Side-chain recognition between a nanobody and Protein SCO1/2

The target was Protein SCO1/2 from Thiohalomonas denitrificans, possibly a single domain of it: MRTALATFLVLLTGVGMLWTATDGARAFTTEGARRLDIRESPRPVPALILQDHTGSRFGLERFRGSWVVLDFIYTRCADLCITAGNTLSEIRDGLPDKRLGRDVSLLSISFDPTHDQLPQLEYYARRYRAHADHWSIARTSEPDRLPALLDTFGVTVIPDGWGGYEHNAAMYVIDPGGRLVAIFDYDDPSAVLVFLEGRP

The starting binder was a nanobody of 117 residues: QVQLAESGGGLVQPGGSLRLSCSASGGIDDSYYMGWYRQAPGKQRELVASISGGSSKYTNYADSVKGRFTISRDNVEKRVYLEMNNLKPEDTAVYYCNARRLASDYWGQGTQVTVSS

Modelled complex:
């Protein structure tokens, strides 16, 4: 009886410690572990030259001093990117005017720069009414540097055999210092808005 | 038309605890994010805590209340709660429930919390 009780108490203690150490078991999932890692160890975002849907060219450093809410897209994406584009539209519409295009910017970066040229980016921008003063739809002219960017964000892109891609869609937050600091579900604009509230 | 009603305020001694509740009517769902704000006499209304509507229920706290206050929500009962522990005199304020979706912004009438010996 005492041995069985002691064994049970040790197991309960171990489960309890694991639960608190893994943030209520969220760290056990691959996605949960990725998000915990970013929260605990923000990652510097590597330099990349972009061209947005207006044809304007700039480096990612232009966003220093601002929060950036970012997603990765390709313009032929159907259901997943429709949801993600709607999420960024809701974040845009939920931000106070004093913040949008001031200290918070939206950015969508294509991971398919070969197919996503300016006409495709401009079409995507029209679909979501993305104006470049607060929401850039962009590609890179440096495709060799794109894998390093995707790796920093933990993004995996796999061709689906039908001209499209599978990827782990999410909303990413870059702080004013240029570091990836948070990852949210691609269909949860309120979590991003709650995160930004109170962070000037 | 969302309507919010706060309850649970009162007088408490320093170090004490209170639980604020906010009942919501008029179609609150997962698309709303909700929060608690407070306003002390002569001061501006400030964020205390907020919580997202999605399954993650992501939370945000003012630095002054981190570790002492806990926000939670019940989407079935359409309520949001603020558990306030280790209360201090500087927590004395009128506490307001807030709900937001897109450009829409709804407020309750407020509940007084007074922390005094």
């Amino acid at each position: 009886m005492r041995t069985a009780l002691a064994t049970f108490l040790v197991l309960l203690t171990g489960v309890g410690m694991l639960w608190t150490a893994t943030d209520g078991a969220r760290a056990f999932t691959t996605e949960g572990a990725r998000r915990l890692d970013i929260r605990e160890s923000p990652r510097p975002v590597p330099a990349l030259i972009l061209q947005d849907h207006t044809g304007s060219r700039f480096g990612l450093e232009r966003f220093r001093g601002s929060w950036v809410v970012l997603d990765f897209i390709y313009t032929r994406c159907a259901d997943l990117c429709i949801t993600a584009g709607n999420t960024l539209s809701e974040i845009r519409d939920g931000l106070p005017d004093k913040r949008l295009g001031r200290d918070v910017s939206l950015l969508s970066i294509s991971f398919d720069p070969t197919h996503d040229q300016l006409p495709q980016l401009e079409y995507y921008a029209r679909r979501y009414r993305a104006h470049a003063d607060h929401w850039s739809i962009a590609r890179t002219s440096e495709p060799d540097r794109l894998p390093a960017l995707l790796d920093t964000f933990g993004v995996t892109v796999i061709p689906d055999g039908w001209g499209g891609y599978e990827h782990n869609a999410a909303m990413y937050v870059i702080d004013p210092g240029g570091r990836l600091v948070a990852i949210f579900d691609y269909d949860d604009p309120s979590a991003v808005l709650v995160f930004l509230e109170g962070r000037p | 038309q969302v309507q919010l009603a706060e309850s649970g305020g009162g007088l408490v001694q320093p170090g004490g605890s209170l639980r604020l509740s906010c009942s919501a009517s008029g179609g609150i769902d997962d698309s709303y994010y909700m929060g608690w704000y407070r306003q002390a006499p002569g001061k501006q209304r400030e964020l205390v805590a907020s919580i997202s509507g999605g399954s993650s229920k992501y939370t945000n706290y003012a630095d002054s209340v981190k570790g002492r206050f806990t926000i939670s929500r019940d989407n079935v009962e359409k309520r949001v709660y603020l558990e306030m522990n280790n209360l201090k005199p500087e927590d004395t304020a009128v506490y307001y429930c807030n709900a937001r979706r897109l450009a829409s912004d709804y407020w309750g009438q407020g509940t007084q919390v007074t922390v005094s010996s």

Residues are numbered sequentially along each chain, without an antibody scheme. Every structure and binding outcome here was computed rather than measured.

The nanobody lay against the target helix spanning Pro189 to Phe195. Its Tyr33 (CDR1) and Ser50, Ser52 and Tyr58 (CDR2) packed along this helix. In the target's flanking loops, Asp188 hydrogen-bonded to binder Ser56, while Glu197 met binder Tyr37, Leu47, Ser50, Asn60 and Arg100. Leu102 of CDR3 rested on target Glu90, in another helix.

1. For Ser31Arg, in CDR1, the predicted binding verdict was neutral. The serine had made no steady contact, whereas the arginine formed a salt bridge with target Glu90, as did binder Arg101. Exposed ion pairs may barely repay the cost of shedding water. The starting design remained the current lead.

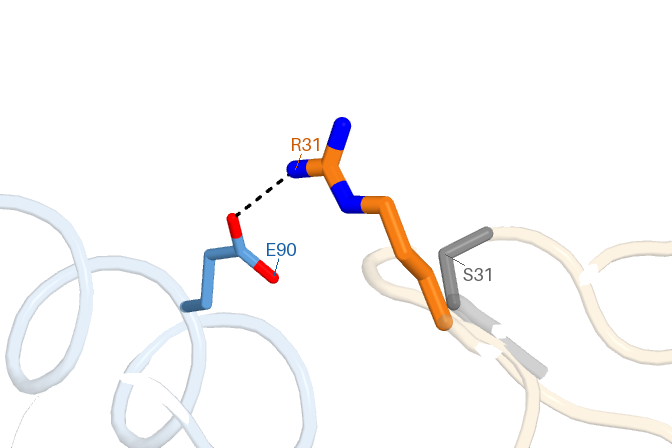
Ser31Arg near target Glu90, with the old side chain in gray, the new one in orange and target residues in blue. Each close-up shows one of several predicted models, with close polar atoms joined by dashes; the description keeps to bonds found in a majority of the models.

2. The binder with Ser50Leu was expected to bind more avidly than the current lead, and replaced it. Serine had touched target Val194 and hydrogen-bonded to Glu197, while leucine packed against both. Binder Tyr37 and Leu47 lost their contacts with Glu197, so better nonpolar cover of Val194 probably outweighed those losses.

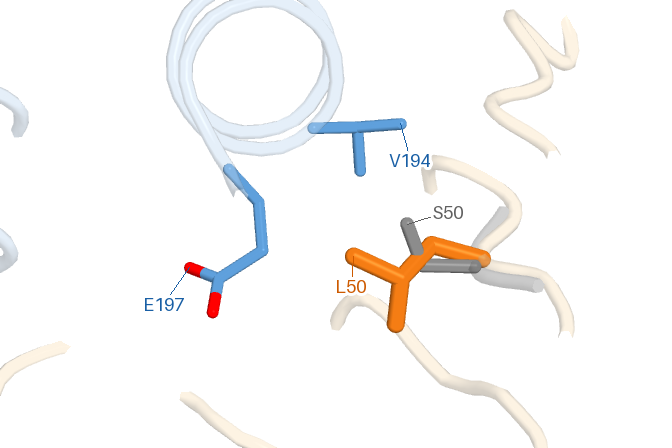
Ser50Leu beside target Val194 and Glu197.

3. With Ser52Phe, the complex was predicted to form far less readily. The small CDR2 serine had fitted against target Ser190 and Ala191, and the variant could not be placed reliably. An aromatic ring probably needed more room than the helix allowed.

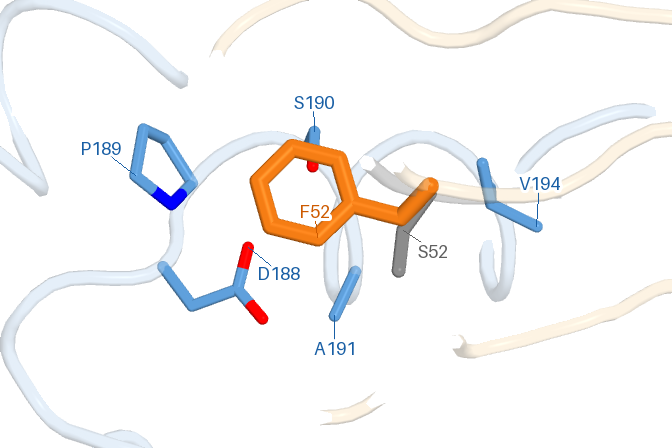
Ser52Phe, laid onto the earlier pose, near target Ser190 and Ala191.

4. Together, the CDR2 swaps Ser52Thr, Gly53His, Ser55Arg and Ser56Thr were very harmful to predicted binding. In the current lead, the Gly53 backbone hydrogen-bonded to target Ser190, Ser56 bonded to Asp188, and Ser55 only grazed the acidic loop. No dependable pose emerged. Added bulk may have crowded this close-fitting turn, though no single swap could be blamed.

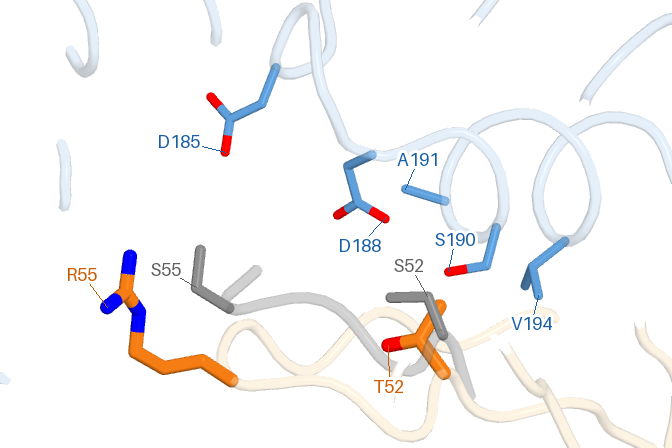
Ser52Thr and Ser55Arg with target Asp185, Asp188, Ser190, Ala191 and Val194.

5. When the binder carried Leu102Gly, its predicted affinity held steady, and the swap was not kept. Leucine had packed on target Glu90, whereas glycine merely brushed Glu90, Asp93 and Gly94. A hydrophobic side chain apparently earned little on this acidic surface.

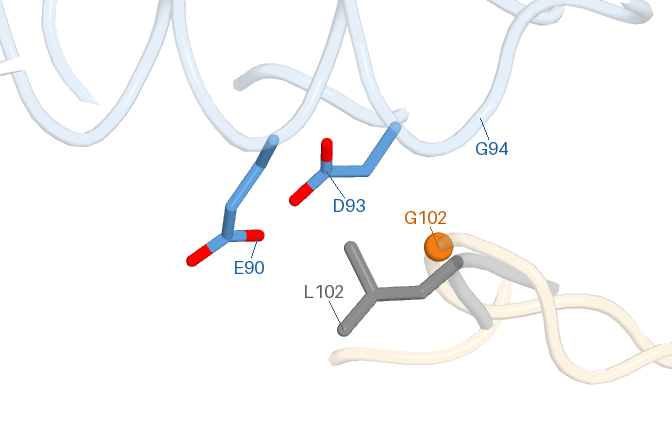
Leu102Gly opposite target Glu90, Asp93 and Gly94.

6. The swaps Leu50Phe, Gly53Phe, Tyr58Asp and Leu102Asn left the modelled hold on the target far looser, with no trustworthy pose. Tyr58 had covered target Phe184, Ala191, Val194 and Phe195, a nonpolar patch ill suited to aspartate. The new rings might also have crowded the helix, but these effects could not be separated.

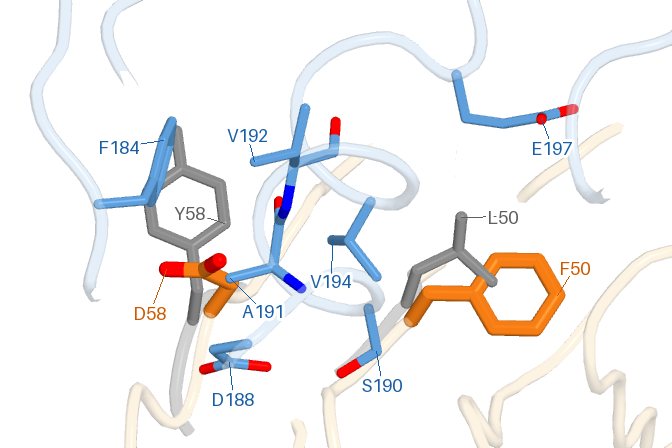
Tyr58Asp and Leu50Phe, laid onto the earlier pose, near target Phe184, Ala191, Val194 and Glu197.

7. For Tyr33Thr, Leu50Arg, Gly54Asp and Tyr58Asp together, the computed verdict was strongly unfavorable. The binding geometry was left uncertain. Binder Tyr33, Leu50 and Tyr58 had all packed on target Val194, and their smaller or charged replacements plausibly dismantled that hydrophobic cluster. Asp54 would also have brought a like charge near target Asp188.

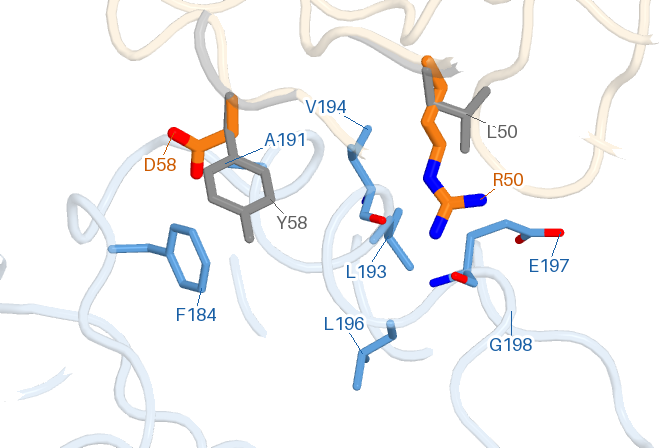
Tyr58Asp and Leu50Arg, laid onto the earlier pose, near target Phe184, Ala191, Val194 and Glu197.

8. The binder with Gly54Ser was expected to bind about as avidly as the current lead, which stayed in place. Glycine had only skimmed target Asp188 and Ser190. Serine hydrogen-bonded to Asp188, and binder Tyr37 regained its bond to Glu197. Such bonds may simply have replaced ones made with water.

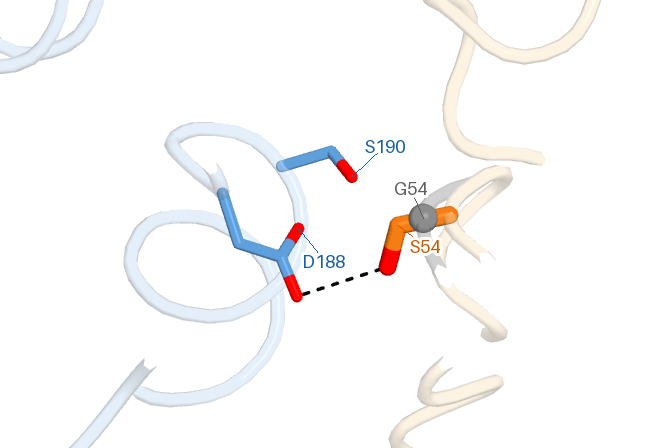
Gly54Ser near target Asp188 and Ser190.

9. With Ile51Met, Ser52Trp, Arg100His and Leu102Tyr, the complex was predicted to form much less readily. No credible pose was found. Ile51 had scarcely met the target, but Arg100 had formed a salt bridge with target Glu197, which histidine would be unlikely to preserve. Tryptophan at the snug position 52 was a plausible culprit, given the phenylalanine result, although this design did not isolate it.

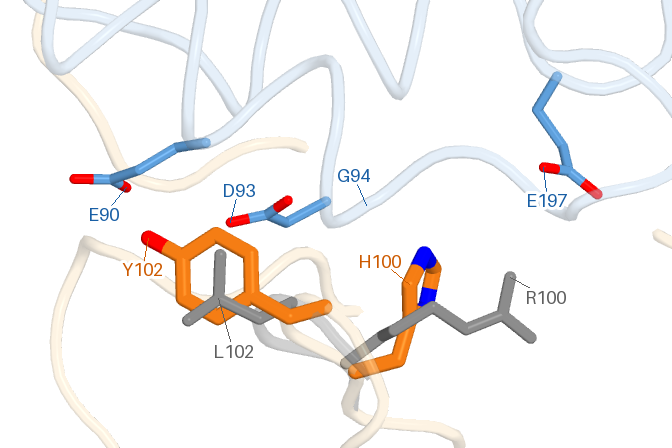
Leu102Tyr and Arg100His, laid onto the earlier pose, with target Glu90, Asp93, Gly94 and Glu197.

10. For predicted binding, Tyr58Gly was severely harmful. Where tyrosine had packed on target Phe184, Ala191, Val194 and Phe195, glycine kept only a faint touch on Val194. The pose shifted, and a renewed bond from binder Tyr37 to target Glu197 did not compensate. The patch apparently needed a side chain to cover it.

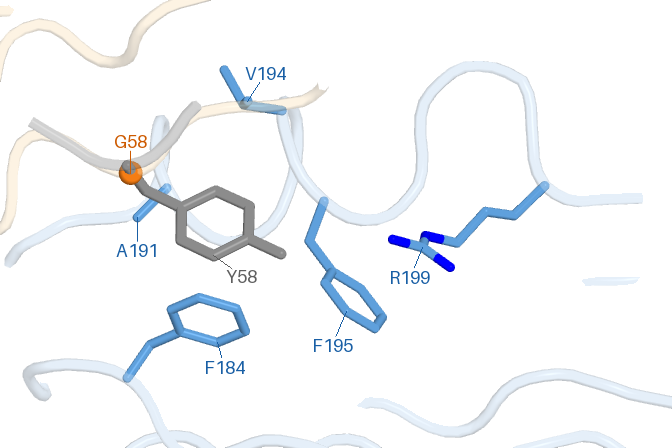
Tyr58Gly facing target Phe184, Ala191, Val194 and Phe195.

11. When the binder carried Ser31Arg, Ser56Pro, Tyr58Val and Leu102Gly, its predicted affinity rose, and this design became the current lead. Valine still packed on target Phe184, Ala191 and Val194, so an aromatic ring seemed dispensable. Arg31 packed on target Pro189 and, along with binder Arg101, formed salt bridges to Glu90. Pro56 gave up the hydrogen bond to target Asp188, Gly102 made little contact, and binder Arg100 lost its bridge to Glu197. The swaps at 31 and 102 had each been neutral alone, and the gain could not be assigned to any one change.

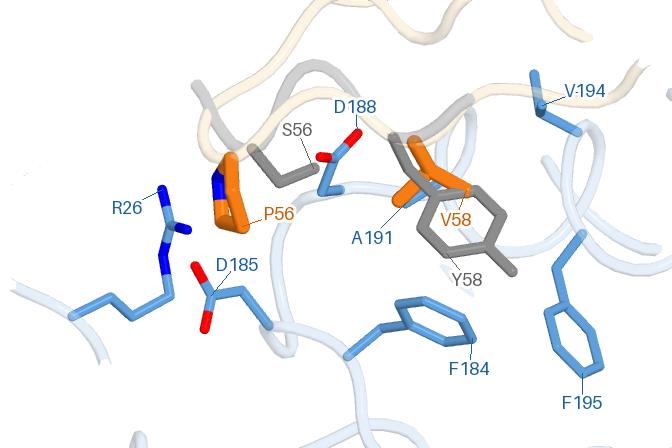
Tyr58Val and Ser56Pro with target Phe184, Asp185, Asp188, Ala191, Val194 and Phe195.

12. The swap Tyr33Leu made the modelled hold tighter and was carried forward. Leucine packed on the same target residues as tyrosine: Ser190, Leu193 and Val194. Nearby, binder Arg31 gained hydrogen bonds to target Thr87 and the Asp187 backbone. Binder Leu47 returned to Glu197, while Asn60 stopped packing on Val194. The smaller side chain may have let CDR1 settle more closely.

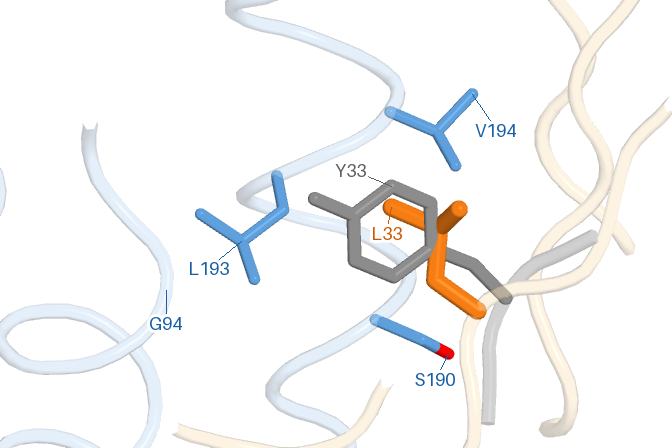
Tyr33Leu against target Ser190, Leu193 and Val194.

13. For the reversion Arg31Ser, the predicted verdict was unfavorable, and arginine was retained. Serine only grazed target Ser190, forfeiting the contacts with Thr87, Glu90, Asp187 and Pro189, although binder Asn60 packed on Val194 again. Arginine had been neutral in the first design, so its value probably depended on this fuller network.

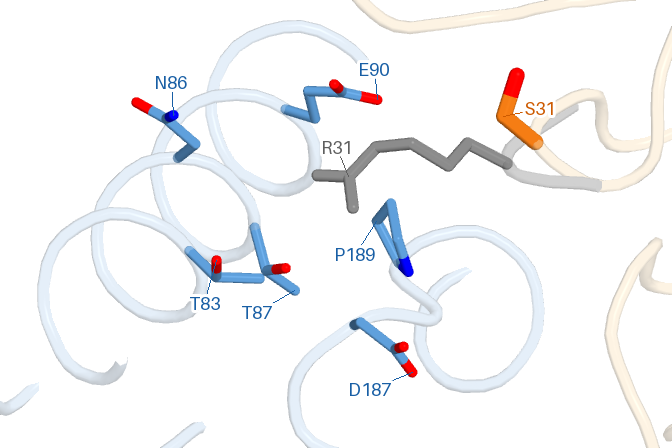
Arg31Ser near target Thr87, Glu90, Asp187 and Pro189.

14. The binder with Leu50Ile was expected to bind about as avidly as the current lead, so leucine stayed. Both isomers packed on target Val194 and Glu197, suggesting that nonpolar bulk mattered more here than the point of branching.

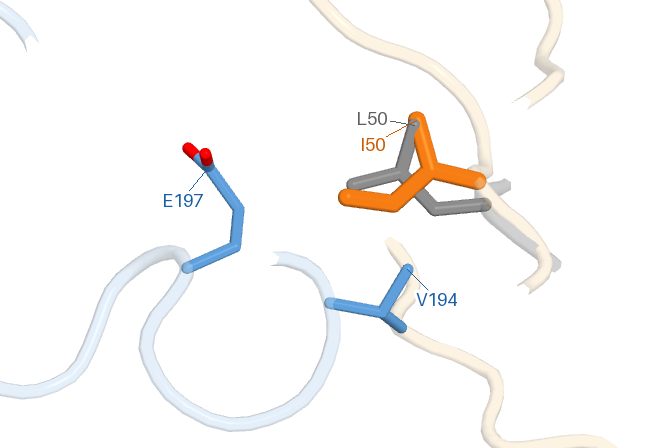
Leu50Ile beside target Val194 and Glu197.

15. With Gly102Asp, the complex was predicted to form less readily, and glycine was kept. Unlike glycine, aspartate packed on target Glu90, but it placed a negative charge close to both Glu90 and Asp93. Since leucine and glycine had performed alike here, repulsion was a likelier cause than size.

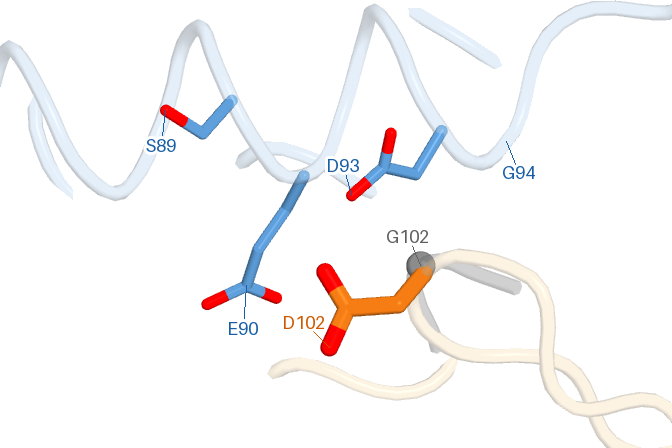
Gly102Asp opposite target Glu90, Asp93 and Gly94.

The best design overall was the twelfth, carrying Ser31Arg, Tyr33Leu, Ser50Leu, Ser56Pro, Tyr58Val and Leu102Gly. It was predicted to bind far better than the start, through a confidently modelled interface.

Its sequence was: QVQLAESGGGLVQPGGSLRLSCSASGGIDDRYLMGWYRQAPGKQRELVALISGGSPKVTNYADSVKGRFTISRDNVEKRVYLEMNNLKPEDTAVYYCNARRGASDYWGQGTQVTVSS

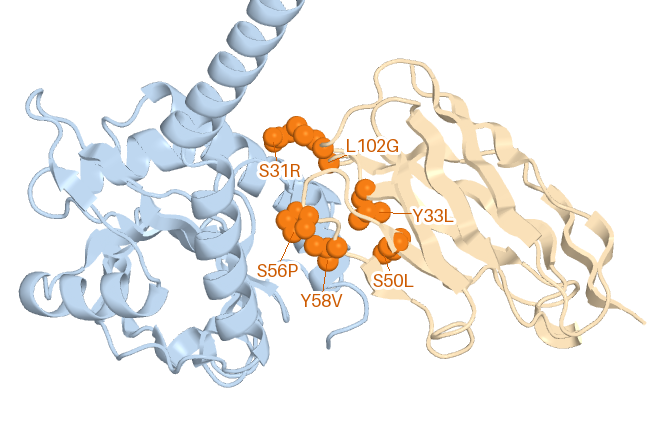
The final complex, with the target in pale blue, the binder in pale orange and side chains that differ from the start as orange spheres.

Against this target, the predictions favored a hydrophobic cluster around its Val194, with leucine at binder position 33, leucine or isoleucine at 50, and a nonpolar side chain such as valine at 58, reaching target Phe184, Ala191 and Phe195. They favored keeping binder Ser52 and Gly53 small against the helix. At the acidic rim, the best design used Arg31 to link target Thr87, Glu90 and Asp187, with Arg101 also pairing with Glu90, while framework Leu47 and Asn60 met Glu197. The predictions weighed against a bulky ring at binder position 52, an empty space at 58 and a negative charge at 102.